The target was RNA polymerase sigma-35 factor from Bacillus, or possibly one domain of it. Sigma factors direct bacterial RNA polymerase to promoters.

Target sequence: MAIDYVSPTLNQYKALIRKEANLYGDIRIAAVCGDYMKARDLKQEKKLMEVRIRIIEAAFVLKNKNKKEKTTA

The site lay along helices that mixed hydrophobic patches with charged side chains, many of them positive. Facing it was an 89-residue minibinder.

Starting binder: SPSRRNYAGLSPDEQLLMRLRDIRDEYASRMRRQIERNLDRYERDVRRVDAAGLGAAEKRRKKAAALKRLLDNMPEKLPFYAKLRARLN

In silico complex, binder last:
């Protein structure tokens, strides 16, 4: 996935959130199927997605702060 | 940061972060709730099959059908299992 964390967009943010939610479902299905190695791999992928969400949130804040330093005292 | 719910005390940066998290909560909560409802239905179906006094082969078939319904009714194509079963990527 090619996400530009320097110039975040709301569409990128929504896409990450959707992927995290889908991974929750995938993990639950893997456990139901007894595919515990896959459940473990998916949990790792979900953790990565959670980190990416936190990074893009911080990127939004930083981008907004850089804009507002010219217009706010 | 658990104590930043006071709107009057929020900086513009904190307000932006809250709006982003509200968007996250809207998307994730609806989808998670749908997933949980489907899982609950599957678990009920399995309990019903186990309680029915069925032979092993019929029990297996009915549990496979319940699992198929669970997969078919997820709110989005689940990337891993949908892709694997449909020769996915």
């Amino acid at each position: 996935m090619a996400i530009d964390y320097v110039s975040p967009t709301l569409n990128q943010y929504k896409a990450l959130i959707r992927k995290e939610a889908n991974l929750y479902g995938d993990i639950r299905i893997a456990a139901v199927c007894g595919d515990y190695m896959k459940a473990r791999d998916l949990k790792q992928e979900k953790k990565l997605m959670e980190v990416r969400i936190r990074i893009i949130e911080a990127a939004f804040v930083l981008k907004n702060k850089n804009k507002k330093e010219k217009t706010t005292a | 940061s658990p104590s930043r719910r006071n709107y009057a005390g929020l900086s513009p940066d904190e307000q932006l972060l809250m709006r982003l998290r509200d968007i996250r909560d809207e998307y994730a909560s609806r989808m998670r709730r749908q997933i949980e409802r489907n899982l609950d239905r599957y678990e009920r179906d399995v309990r019903r099959v186990d309680a029915a006094g069925l032979g092993a082969a019929e029990k297996r078939r009915k549990k496979a059908a319940a699992l198929k319904r669970l997969l078919d009714n997820m709110p989005e194509k689940l990337p891993f299992y949908a892709k694997l079963r449909a020769r996915l990527n």

All structures and binding effects described here came from a predictive model, and none was measured at the bench. Each mutant was built from the best design so far, called the reference, and compared with it.

The first mutant, L39W, replaced a leucine in the binder's long second helix that rested against the target's Arg28. Computed binding went down. The binder could not be placed reliably, so any reason is a guess, but tryptophan may have been too bulky there.

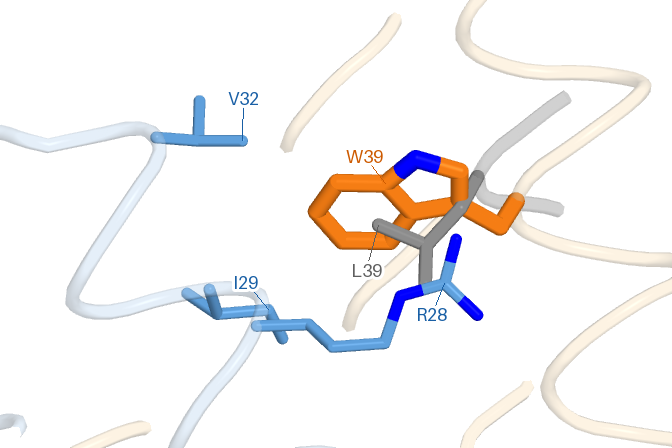
L39W, with the old side chain in gray, the new one in orange, and target residues Arg28, Ile29 and Val32 in blue. Each close-up shows one of several predicted models, with close polar atoms joined by dashes; the text follows the consensus of the predictions, so the two can differ.

L17H and I35S came together, both in helix 2. Binder Leu17 had touched the target's Glu57 and Val61, and Ile35 its Tyr24 and Gly25. The predicted effect was negative, with no dependable structure to inspect. Making two hydrophobic contacts polar probably weakened the packing, though the blame could not be divided.

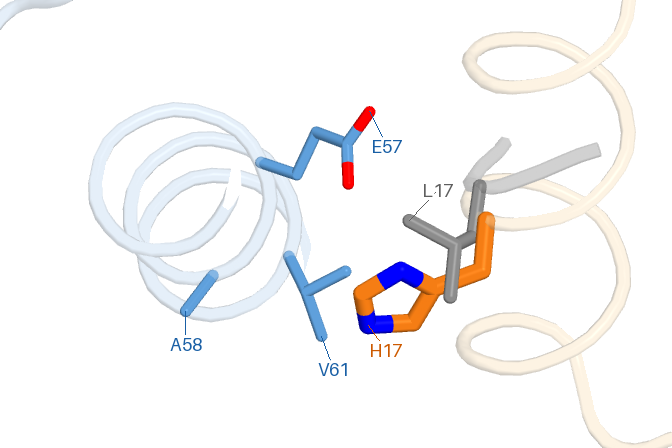
L17H with target residues Glu57, Ala58 and Val61.

Y27R put arginine in place of a helix 2 tyrosine that lay on the target's Ile17. Predicted affinity hardly moved, and the reference stayed. The arginine leaned on target Lys14, close to the positive charges of both that lysine and Arg18, so repulsion may have offset any useful packing.

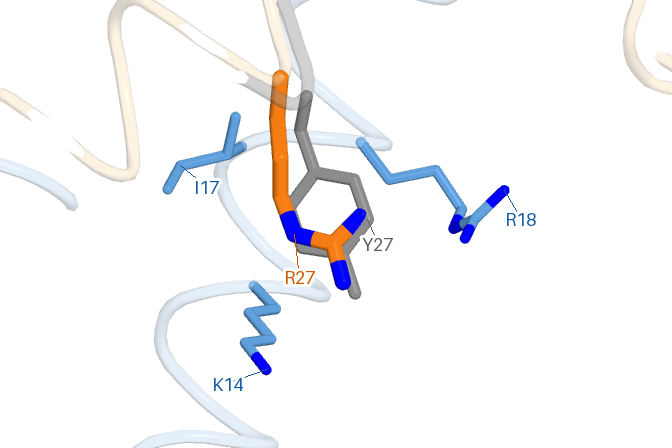
Y27R beside the target's Lys14, Ile17 and Arg18.

The next mutant paired L39D, at the leucine touching target Arg28, with L71V, at a helix 3 leucine touching target Ile29. Computed binding went down sharply, and the complex became uncertain. Aspartate could in principle pair with arginine, but shortening two hydrophobic side chains and charging one of them plausibly cost more than such a pair could repay.

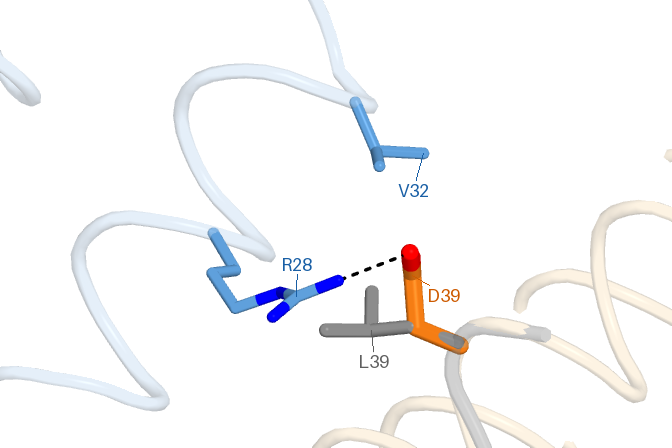
L39D with target residues Arg28 and Val32.

R24F removed a helix 2 arginine that packed against the target's Ile17 and formed a salt bridge with its Glu57. Predicted affinity decreased. No trustworthy arrangement emerged, but phenylalanine offers packing without charge, and the position may have needed both.

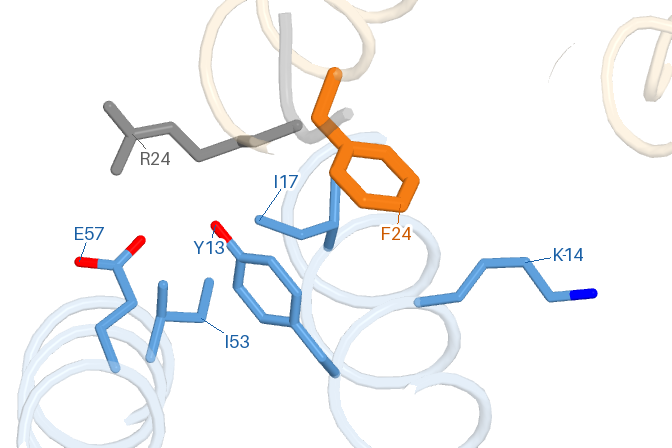
R24F among target residues Tyr13, Ile17, Ile53 and Glu57.

In the loop after helix 3, E76G removed a glutamate side chain that touched the target's Asn22 and hydrogen-bonded to it. The predicted effect was positive, and this mutant became the reference. Gly76 only grazed Asn22, while binder Arg24 gained contact with target Tyr13. The local contacts did not explain the gain, though glycine's flexibility may have let the loop settle more comfortably.

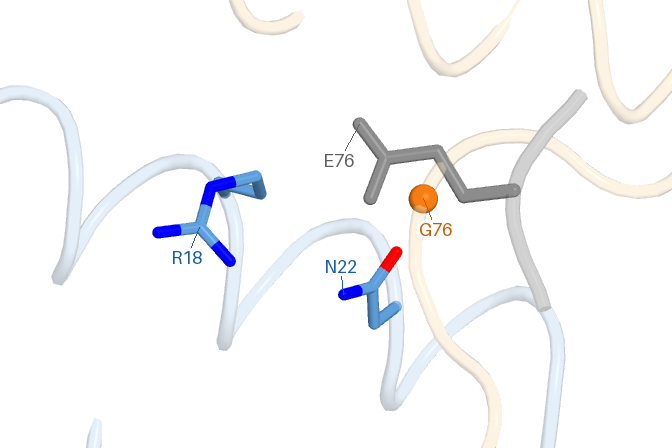
E76G near the target's Arg18 and Asn22.

L20R changed a helix 2 leucine that sat among target Tyr13, Glu57 and Phe60, with a backbone hydrogen bond to Tyr13. A large decrease in predicted affinity followed, and the model found no convincing placement. Burying a charge between aromatic rings was probably too costly, even with a glutamate nearby.

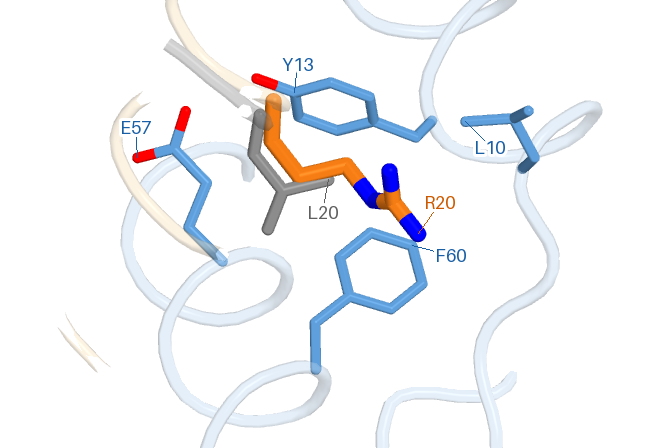
L20R with target residues Leu10, Tyr13, Glu57 and Phe60.

P75T replaced a loop proline that only brushed the target's Asn22. Computed binding held about level, so the proline stayed. Threonine did form a hydrogen bond to Asn22, but such a bond may earn little when it merely replaces one to water.

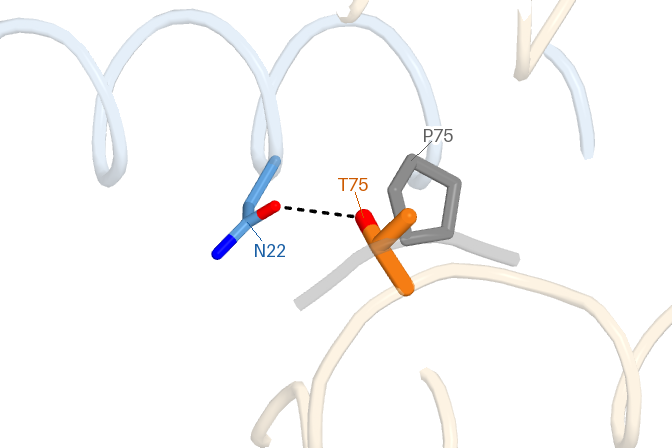
P75T beside target Asn22.

R24I returned to the binder's Arg24, which now touched target Tyr13 as well as Ile17 and still paired with Glu57. The predicted effect was strongly negative, leaving the binding geometry unresolved. With both an aromatic and a branched hydrophobic replacement faring poorly, this position seemed to favor a long, flexible side chain with a charged tip.

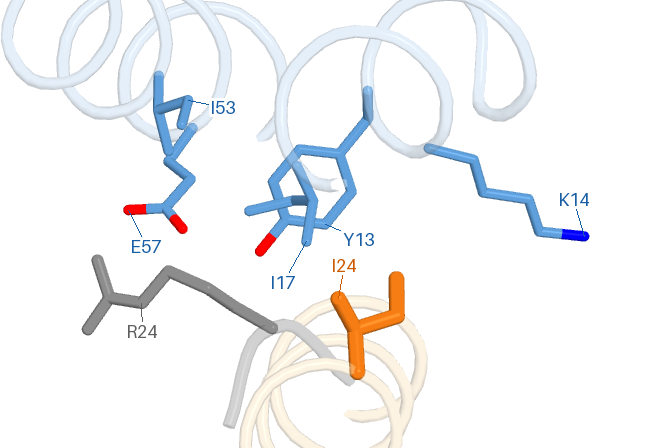
R24I among the target's Tyr13, Ile17, Ile53 and Glu57.

L20M offered methionine in place of the leucine nestled against target Tyr13, Glu57 and Phe60. Predicted affinity was essentially unchanged, and leucine was retained. Methionine kept the same neighbors and the backbone hydrogen bond, suggesting that hydrophobic character mattered more than exact shape. Elsewhere, binder Arg24 traded Tyr13 and its Glu57 salt bridge for contact with target Ile53, at no evident net cost.

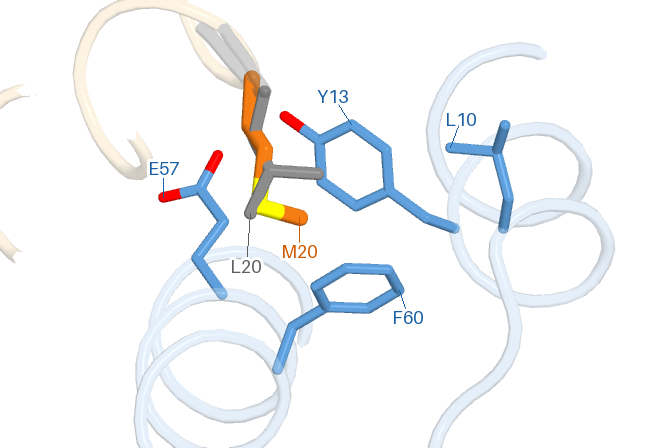
L20M with target residues Leu10, Tyr13, Glu57 and Phe60.

R32Q altered a helix 2 arginine that lay on the target's Tyr24, near its Lys46. Computed binding went up, and the mutation joined E76G in the reference. Glutamine preserved the Tyr24 contact without holding a positive charge beside the lysine, which likely relieved repulsion. Binder Arg24 also switched its salt bridge from target Glu57 to Glu20, and binder Tyr81 reached target Cys33.

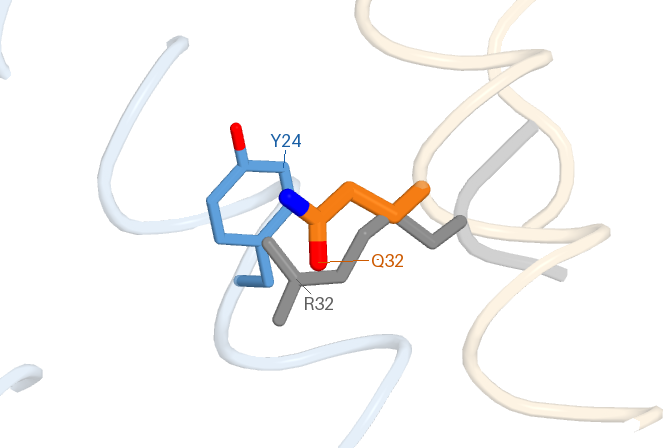
R32Q next to the target's Tyr24.

In helix 3, L70F enlarged a leucine that touched target Ile29. Predicted affinity decreased steeply. The phenylalanine reached both Ile29 and Val32 on the target, but binder Leu39 lost its contact with Arg28, and binder Tyr81 its contact with Cys33. The ring may have wedged neighboring parts of the interface out of position.

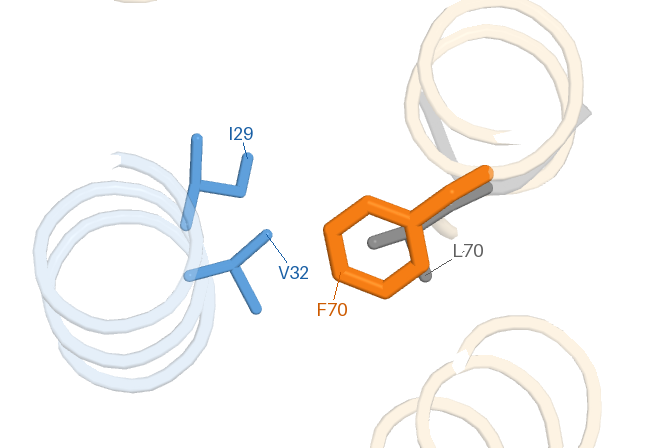
L70F with target residues Ile29 and Val32.

Q32Y and L78S were made together. Binder Gln32 had rested on target Tyr24, and the loop residue Leu78 on target Asp26 and Ile29. Predicted affinity increased, and both mutations were carried forward. Tyr32 spread across the target's Glu20, Ala21 and Tyr24 and hydrogen-bonded to Glu20, while Ser78 hydrogen-bonded to Asp26. Each new hydroxyl thus found an acidic partner, and either mutation, or both, could have produced the gain.

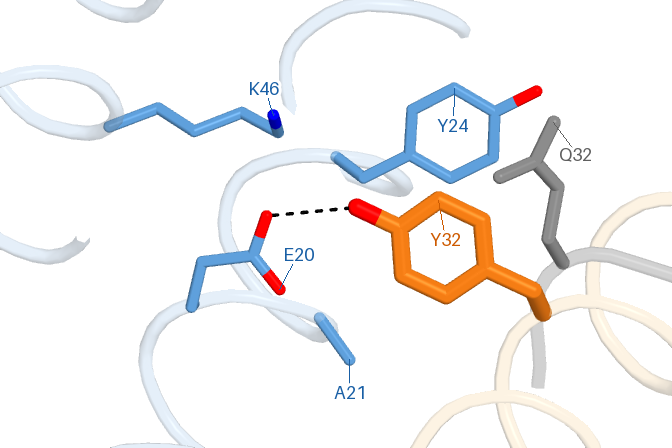
Q32Y among target residues Glu20, Ala21, Tyr24 and Lys46.

E43K reversed the charge of a helix 2 glutamate that scarcely reached the target's Arg28. The predicted effect was neutral, and the mutation was not kept. The lysine sat near that arginine's like charge, but at the rim of the interface, water probably softened the repulsion.

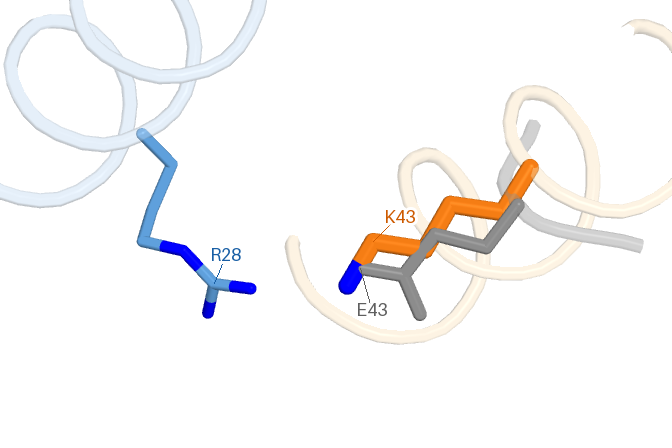
E43K near target Arg28.

Another helix 2 mutant combined A28D with Y32M. Binder Ala28 had made only glancing contact with target Ile17, whereas Tyr32 had engaged target Glu20, Ala21 and Tyr24. Computed binding went down. Met32 held on to Tyr24 alone, and Asp28 landed near the negative Glu20. Lost tyrosine contacts and new repulsion were both plausible causes.

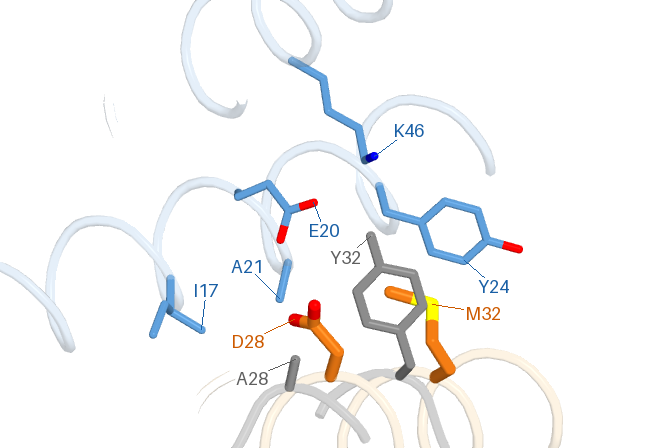
Y32M and A28D with the target's Ile17, Glu20, Ala21, Tyr24 and Lys46.

Y32R changed that same tyrosine by itself, restoring the starting arginine. The predicted effect was negative. Arginine touched only target Tyr24, giving up the Glu20 hydrogen bond and the packing on Glu20 and Ala21. This supported tyrosine over arginine, probably for its broad ring and uncharged hydroxyl, though it did not settle how tyrosine alone compared with glutamine.

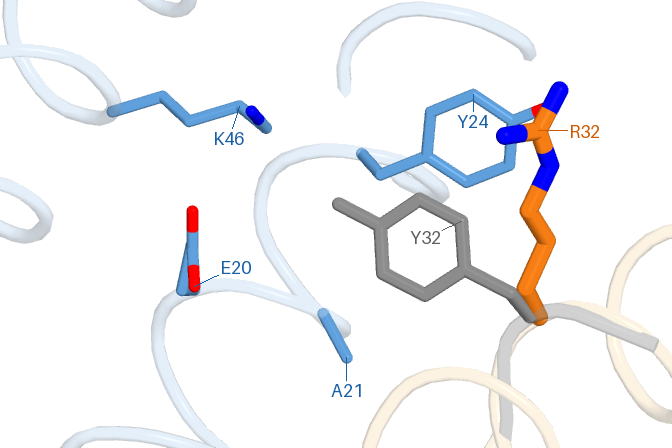
Y32R with target residues Glu20, Ala21, Tyr24 and Lys46.

Y27I revisited the binder's Tyr27, which by now lay across target Lys14, Ile17 and Arg18 and hydrogen-bonded to Arg18. Computed binding went up, making this the reference. Isoleucine kept the Lys14 and Ile17 contacts, binder Ile23 also reached Lys14, and Gly76 gained a backbone hydrogen bond to target Asn22. A compact hydrophobic side chain may have let the helix seat better than the longer tyrosine or arginine did.

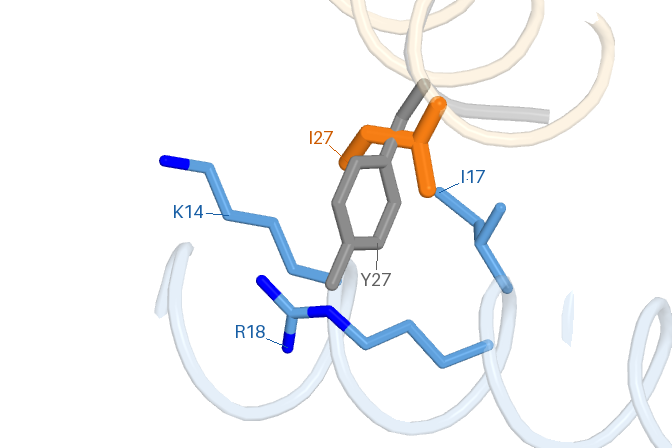
Y27I beside the target's Lys14, Ile17 and Arg18.

Y81I made the same swap in helix 4, where the tyrosine touched target Asp26 and Ile29. Predicted affinity stayed about where it was, as did the reference. Isoleucine retained Ile29 while the binder's neighboring Phe80 picked up Asp26, which may have evened out the exchange.

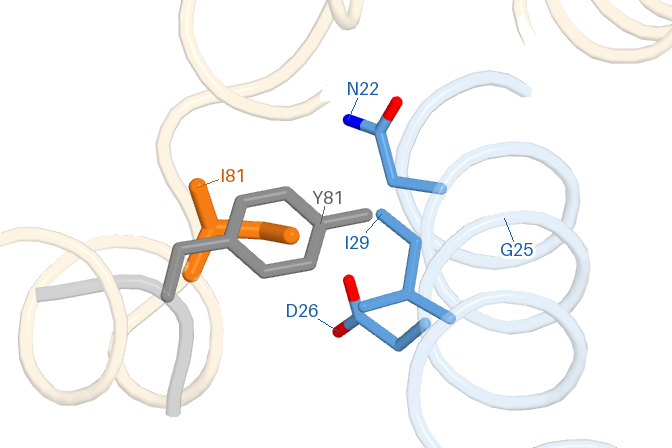
Y81I with target residues Asn22, Gly25, Asp26 and Ile29.

The highest-ranked design in the series was therefore the Y27I mutant, which differed from the start by Y27I, R32Y, E76G and L78S. Its computed binding was far above that of the starting binder, and its interface was predicted with confidence.

Final binder: SPSRRNYAGLSPDEQLLMRLRDIRDEIASRMYRQIERNLDRYERDVRRVDAAGLGAAEKRRKKAAALKRLLDNMPGKSPFYAKLRARLN

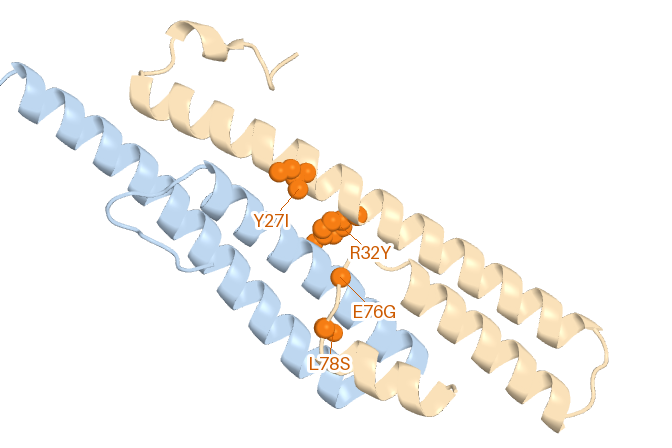
The whole final complex, with the target in pale blue, the binder in pale orange, and side chains that differ from the start as orange spheres.

Overall, the predictions favored a binder whose long second helix carried most of the interface. It needed a flexible hydrophobic residue, leucine or methionine, at position 20 against the target's Tyr13 and Phe60, and arginine at 24 within reach of target Glu57 or Glu20. Compact isoleucine did best at 27, over target Lys14 and Ile17. An uncharged hydrogen-bonding residue suited 32, with tyrosine in the best design spanning target Glu20, Ala21 and Tyr24. Leucine was preferred at 39 and 70, and paired mutations hinted at keeping the binder's Leu17, Ile35 and Leu71 as well. In the loop, glycine was favored at 76, while serine at 78 was never tested alone.

The changes to avoid, by the same predictions, were a positive charge at binder position 20, a purely hydrophobic residue at 24, arginine at 32 near the target's Lys46, and large aromatic rings at 39 or 70. An added contact was no guarantee of higher predicted affinity, and the favored side chains generally matched the local charge while leaving their neighbors room to pack.